# Minibinder variants against bacterial single-stranded DNA-binding protein

Target sequence: MRGLNKVMLIGHLGKDPEVPQLSNSTNKLAKFPLATSESYKDKSGQLITQTEWHNVVIWGNLADIASNYLKKGSHVYVEGKIRTRSYDKDGQKMWFTEIVADSFQMLDKKSDNEGGSNYDSEPQGQMSSQQSDVSNKNDDDDLPF

Starting binder, 63 residues: SEAELRRRADAIADRATAQFLRESNGNANQWMEWIDRWVKRRGGLSPREIELVEDEVFRRVIS

A model of the two together, with the target as the first chain:
Amino acid sequence: MRGLNKVMLIGHLGKDPEVPQLSNSTNKLAKFPLATSESYKDKSGQLITQTEWHNVVIWGNLADIASNYLKKGSHVYVEGKIRTRSYDKDGQKMWFTEIVADSFQMLDKKSDNEGGSNYDSEPQGQMSSQQSDVSNKNDDDDLPF
Amino acid sequence: SEAELRRRADAIADRATAQFLRESNGNANQWMEWIDRWVKRRGGLSPREIELVEDEVFRRVIS
């Protein structure tokens, strides 16, 4: 029996995507930290905000789109899978947990991602494709890729 | 100058990264929160310097 590995996040980028140089690959890679926050009031009525940081990685053409359109503070929906990997750094084995994105959707309407929106010039995986041109009337849903 | 600013930030990031690796016990998951605390505790950095240091630590730790 196969398991389920699915992660869905809504949050804001903490930094512009990093695009490492891959000397032996034409495949693109983008990495960025994504912050998700939740708030609650304690017994004294004081607002408490807790932030969790996620390491998002994106491969392929989607990485190219992310690096061109996302920046620090961008509001996004991300879905993918959780993966733990290891690497060597200065003789020390390091490990960390990544979210390997299968898709993302920009939730910042109109700003940086509306400038090239048409069928001929849109990036691969346009967020508002084939959906109606009125999809921007809906809140955060119906931003198709 | 911008070149001097980046050179200083790179040297600071080198020290920050080394300290993070020593304190992490191999666990890189808290790097963003760690560097935020580290730059605040260190003090003496302009907002631009903080941004450059944090960007460089990001590149070095999450590679």
């Amino acid at each position: 029996m196969r398991g389920l590995n699915k992660v869905m996040l809504i949050g804001h980028l903490g930094k512009d995507p990093e695009v490492p140089q891959l000397s032996n690959s034409t495949n693109k890679l983008a990495k960025f930290p994504l912050a998700t926050s939740e708030s609650y009031k304690d017994k004294s009525g004081q607002l408490i905000t807790q932030t969790e940081w996620h390491n998002v990685v994106i491969w392929g053409n989607l990485a190219d789109i992310a690096s061109n359109y996302l920046k620090k503070g961008s509001h996004v929906y991300v879905e993918g899978k959780i993966r733990t990997r290891s690497y060597d750094k200065d003789g020390q084995k390091m490990w960390f947990t990544e979210i390997v994105a299968d898709s993302f959707q920009m939730l910042d309407k109109k700003s940086d991602n509306e400038g090239g929106s048409n069928y001929d010039s849109e990036p691969q995986g346009q967020m508002s494709s084939q959906q109606s041109d009125v999809s921007n009337k809906n809140d955060d849903d119906d931003l198709p890729f | 100058s911008e070149a001097e600013l980046r050179r200083r930030a790179d040297a600071i990031a080198d020290r920050a990264t080394a300290q993070f690796l020593r304190e992490s016990n191999g666990n890189a998951n808290q790097w963003m929160e760690w560097i935020d605390r580290w730059v605040k505790r260190r003090g003496g950095l302009s907002p631009r310097e903080i941004e450059l240091v944090e960007d460089e630590v990001f590149r070095r730790v999450i590679s």

The site on this bacterial single-stranded DNA-binding protein lay mostly on strands. The binder's loop after helix 1 ran along target W95, F96 and T97, while helix 2 met target P33, W53 and N55. Helix 3 faced the charged target residues K15, E18 and K31.

All structures and binding outcomes here were computed, and none was measured. Each candidate was compared with the baseline, meaning the best design up to that point.

## L21H

For predicted binding, L21H was detrimental. In helix 1, L21 had rested against target K89 and M94, with its backbone hydrogen-bonded to target Q92. The variant could not be placed reliably, but a polar histidine ring probably suited the methionine and the lysine's hydrocarbon stem less well than leucine.

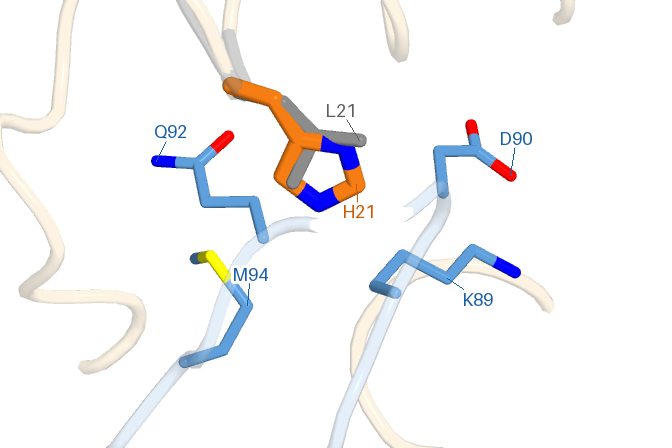
L21H overlaid on the baseline pose near target K89, Q92 and M94, with the old side chain gray, the new one orange and target residues blue. Dashes in these pictures mark polar contacts in a single prediction; a bond that most other predictions lack is treated as absent in the text.

## G26W/D55N

By the model's reckoning, G26W/D55N was a far weaker binder than the baseline. Loop residue G26 had bonded backbone to backbone with target W95, and D55 in helix 3 had formed a salt bridge with target K15. No dependable pose emerged. Crowding in the loop, the missing negative charge, or both could have been responsible.

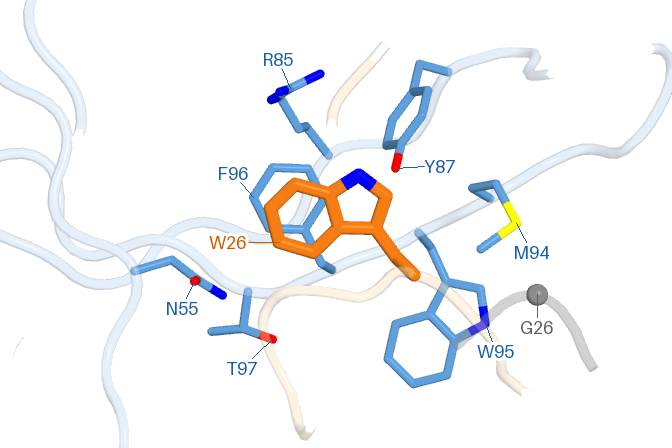
G26W overlaid on the baseline pose, with target Y87, M94, W95 and F96.

## G26V

With G26V, predicted binding went down. The binder's position became uncertain, leaving the fate of its backbone bond to target W95 unknown. Glycine can adopt backbone angles that are difficult for branched valine, so the change may have strained the loop.

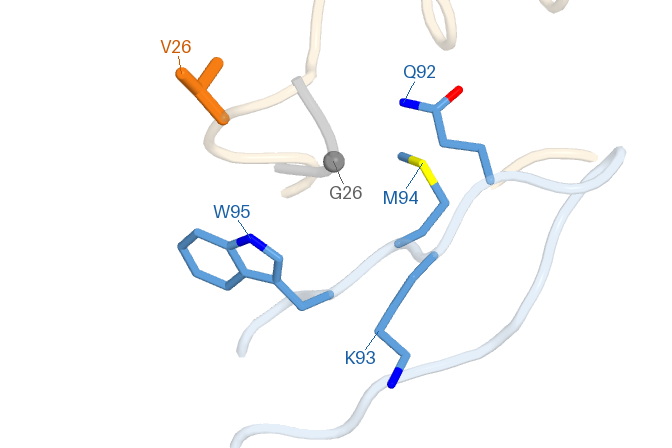
G26V on the baseline pose beside target Q92, K93, M94 and W95.

## G26H

Swapping in G26H left a weaker binder in the model, with no well-defined placement. Histidine lacks valine's branch next to the backbone, so branching alone was an unlikely explanation. The close approach to target W95 may have left little room for any side chain.

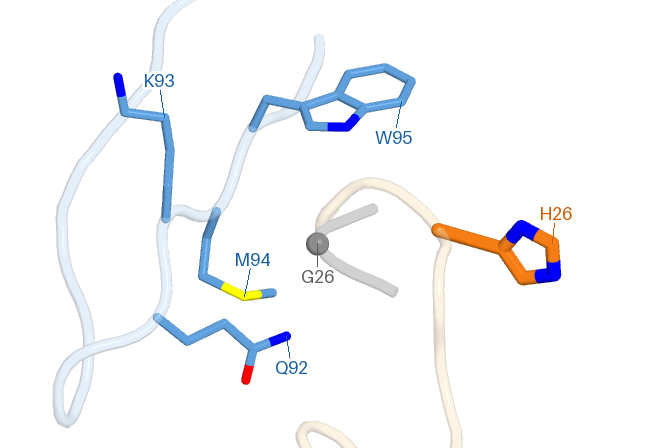
G26H superimposed on the baseline pose near target M94 and W95.

## G26E

Predicted affinity fell sharply from the baseline following G26E, and the complex could not be modelled with confidence. Glutamate would bring both bulk and charge to the backbone pairing with target W95. Since hydrophobic, polar and acidic replacements all fared worse, the common cause was probably the loss of glycine's small size and flexibility.

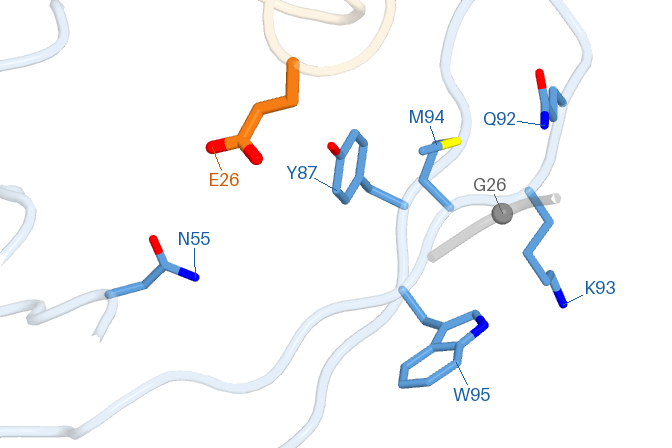
G26E overlaid on the baseline pose, with target Y87, Q92, M94 and W95.

## F58L/R59W

As far as modelled binding went, F58L/R59W was harmful. In helix 3, F58 had nestled among target K15, E18, K31, F32 and P33, while R59 had lain against target E18 and formed a salt bridge with it. The new contacts were uncertain. Leucine may have underfilled the ring's space, and tryptophan could not supply the charge, but the two effects were not separated.

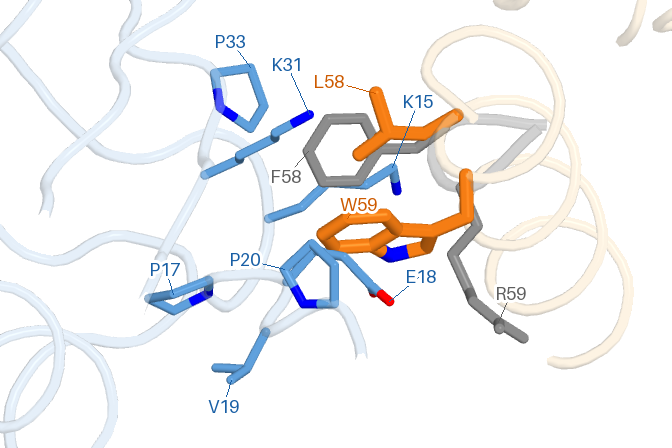
F58L/R59W on the baseline pose among target K15, E18, K31 and P33.

## N29E/R59Y

The model rated N29E/R59Y a much weaker binder than the baseline. Loop residue N29 had contacted target F96 and T97 and hydrogen-bonded to the T97 backbone. Glutamate lacks asparagine's hydrogen-bond donor, and tyrosine could not replace the salt bridge from R59 to target E18. Either loss might have mattered, and no trustworthy pose was available to examine.

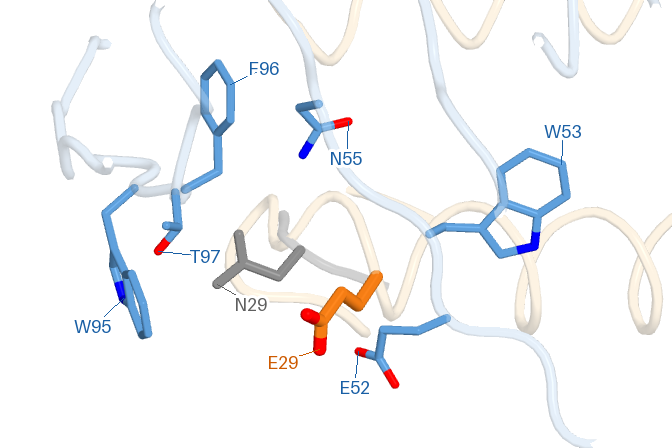
N29E overlaid on the baseline pose near target N55, F96 and T97.

## E33R/E54S

Predicted binding stayed about where it was with E33R/E54S, and the baseline was retained. In helix 2, E33 had only grazed target W53, whereas R33 hydrogen-bonded to the backbone of target T51. In helix 3, S54 gave up the salt bridge from E54 to target K15.

Elsewhere, binder W31 gained contact with target K15, and a backbone bond to target K31 passed from binder S63 to I62. The gains and losses may have cancelled.

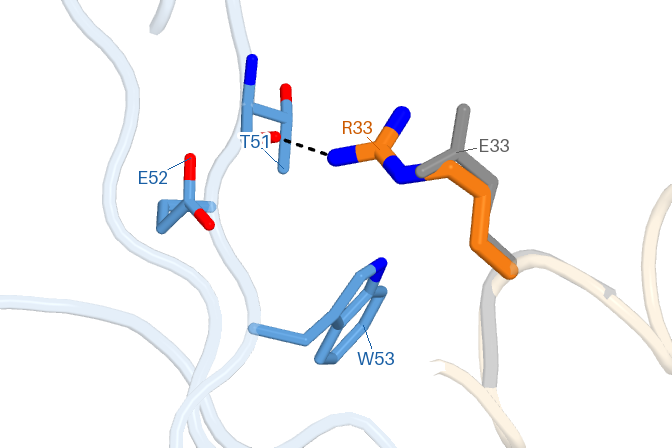
E33R beside target T51, E52 and W53.

## V61I

With V61I swapped in, the design was predicted to bind much like the baseline, which stayed in place. Both residues bonded to target Y87 through the backbone of helix 3, an interaction that plausibly depended little on an extra methyl group. Binder F58 lost its packing against target K15 and F32 without evident cost.

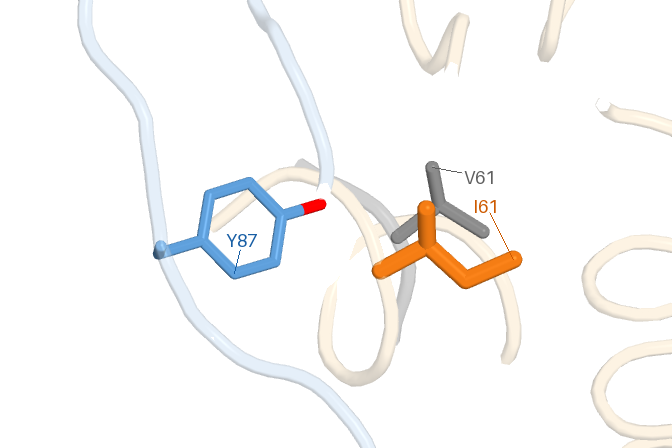
V61I next to target Y87.

## D36Q

Relative to the baseline, predicted affinity increased following D36Q, and the change was carried forward. D36 in helix 2 had made no consistent target contact, while Q36 lightly brushed target W53. The backbone of binder E51 gained a hydrogen bond to target K15, and I62 replaced S63 as the binder's backbone partner for target K31.

A longer, neutral amide may have been a better neighbour for tryptophan than a carboxylate, though so faint a contact hardly explained the gain.

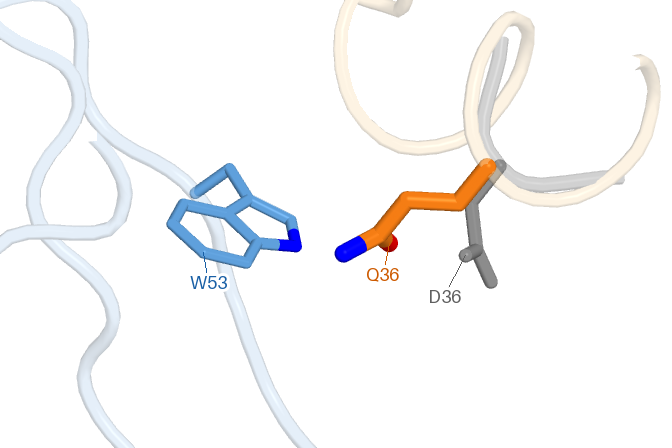
D36Q beside target W53.

## E33I/R59G

In terms of computed binding, E33I/R59G was detrimental. I33 packed against target W53, which E33 had scarcely reached, but G59 lost the arginine's packing and salt bridge with target E18. Glycine also tends to destabilize helices. The losses in helix 3 plausibly outweighed the new contact, although neither change was tested alone.

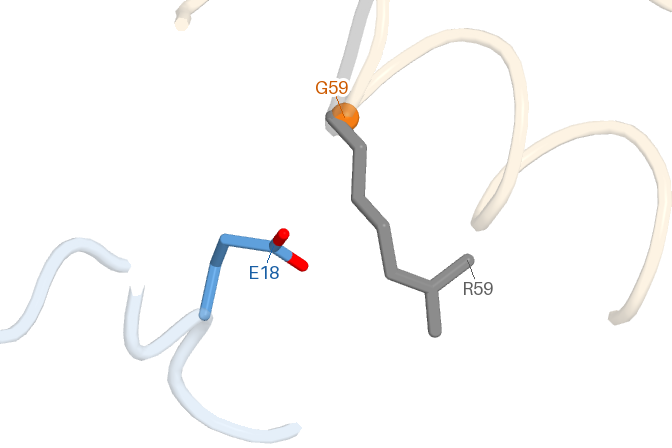
R59G opposite target E18.

## N27F

By the model's estimate, the N27F variant bound far more weakly than the baseline. N27 had leaned on target W95, between G26 and A28, the binder residues that paired with the W95 backbone. The variant had no reliable placement. A large aromatic ring may have distorted this closely fitted loop.

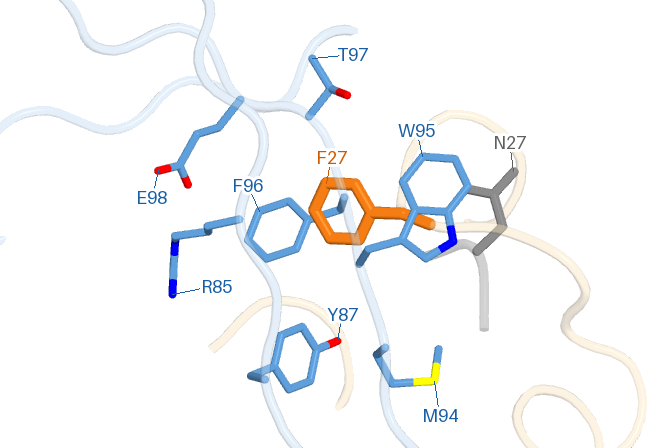
N27F overlaid on the baseline pose, with target R85, Y87, W95 and F96.

## F58Y

With F58Y, predicted binding held roughly steady, so the baseline kept F58. Tyrosine preserved the packing against target E18 and K31 but not F32 and P33. Backbone bonds from binder E51 to target K15 and binder I62 to target K31 disappeared, while binder N29 gained a hydrogen bond to target T97. Keeping an aromatic ring apparently preserved enough of the fit.

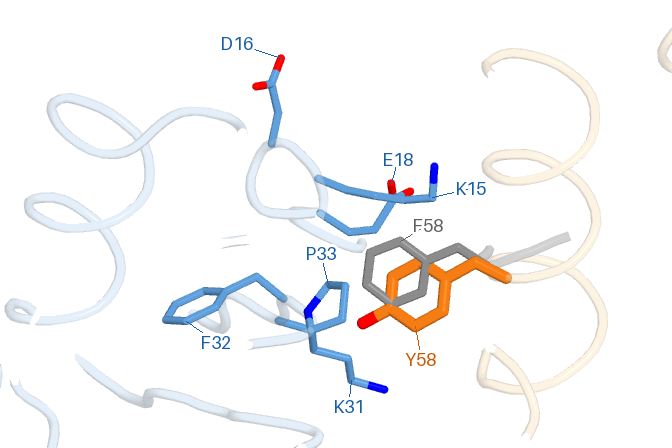
F58Y among target K15, E18, K31, F32 and P33.

## E33S/E51D

Introducing E33S/E51D gave a stronger predicted binder, which became the baseline with D36Q retained. S33, like E33, only skimmed target W53. In helix 3, D51 kept the backbone bond to target K15 and added salt bridges with target K15 and K72. The backbone bond to target K31 returned from binder I62 to S63.

The shorter acid seemed to position its charge better between the lysines, although a contribution from E33S could not be excluded.

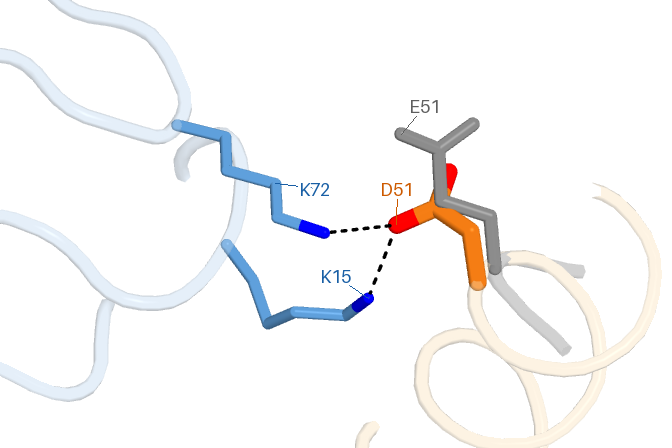
E51D with target K15 and K72.

## N27M/V61L

Modelled affinity decreased against the baseline after N27M/V61L. Where N27 had packed against target W95, M27 made only glancing contact with target M94 and W95. L61 kept the backbone bond to target Y87.

The binder shifted, gaining a hydrogen bond from its N29 to target T97 and losing the one from its S63 to target K31. A looser loop was a plausible cause, but V61L could also have contributed.

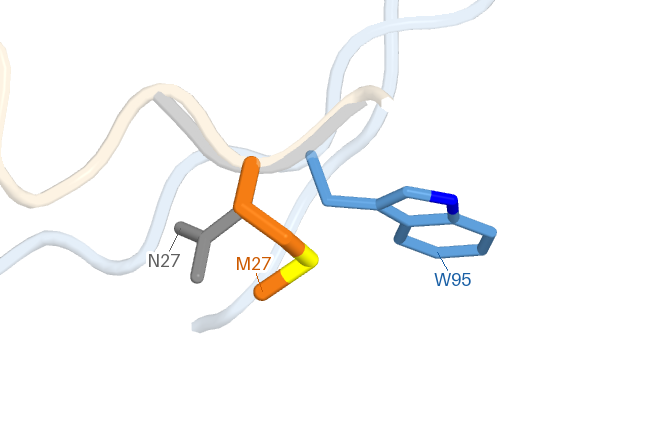
N27M near target W95, with the previous binder overlaid on the new pose.

## E54I/D55P

For expected binding, E54I/D55P was severely detrimental. Both acids had formed salt bridges with target K15, and E54 had also packed against it. The candidate removed both charges and put proline inside helix 3, where it could disrupt the helical backbone. No convincing pose resulted, and the effects of charge and shape could not be told apart.

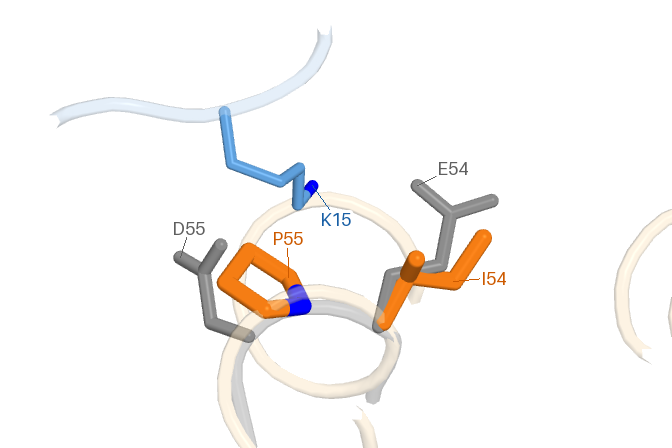
E54I/D55P on the baseline pose beside target K15.

## T17F

The model judged T17F a stronger binder than the baseline, and the change was kept. T17 in helix 1 had lacked any stable target contact, whereas F17 reached target K89. Binder L21 added packing against target D90, and binder N29 gained hydrogen bonds to target N55 and T97. Bonds from binder Q36 to target W53 and binder S63 to target K31 were lost.

The ring probably helped by covering the lysine's hydrocarbon stem, extending the patch begun by L21.

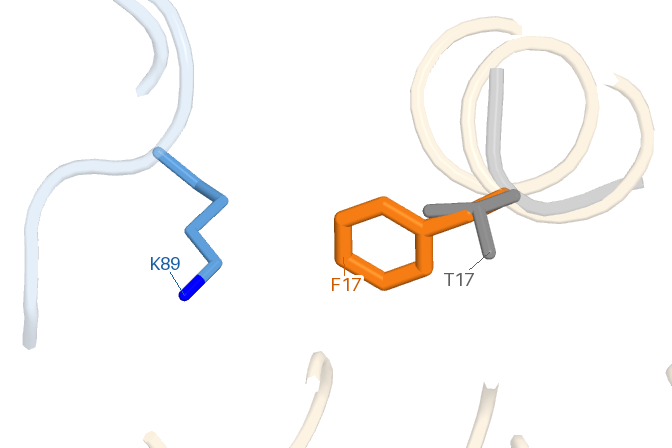
T17F beside target K89.

## T17F/E33S/D36Q/E51D

The best design of the series carried these four changes: SEAELRRRADAIADRAFAQFLRESNGNANQWMSWIQRWVKRRGGLSPREIDLVEDEVFRRVIS

It was predicted to bind far better than the starting design, and its interface was modelled with confidence.

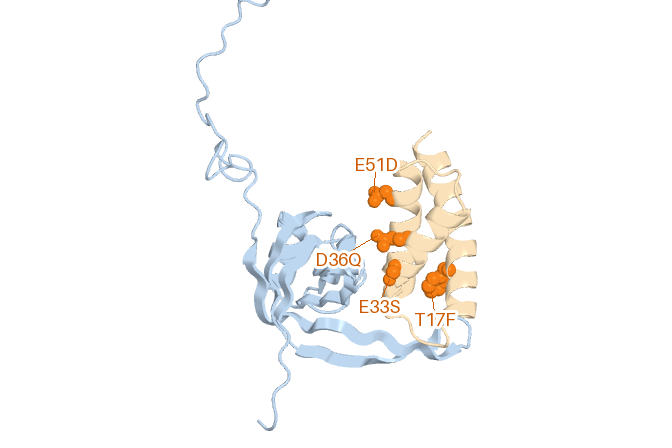
The whole final complex, with the target pale blue, the binder pale orange and side chains that differ from the start as orange spheres.

## What this target wants from a binder

The predictions favored a compact loop paired with the backbone of target W95 through binder G26 and A28. Glycine outperformed every replacement at 26, and the best design kept asparagine at 27 and 29, the latter bonding to target N55 and T97.

Around that loop, they favored hydrophobic binder residues: F17 and L21 against target K89, and an aromatic ring at 58 against target E18 and K31. Neutral Q36 was preferred to aspartate beside target W53. Binder W31 and M32 also supplied packing but were never varied, while position 33 appeared permissive and 61 tolerated isoleucine.

Along helix 3, the predictions favored complementary charges: binder D51, E54 and D55 around target K15, with D51 also reaching target K72, and binder R59 opposite target E18. E54 was dispensable in one paired change, whereas every candidate lacking D55 or R59 fared worse, though each also carried a second change. The predictions argued against a side chain at binder position 26, bulk at 27, histidine at 21 and, probably, proline within helix 3.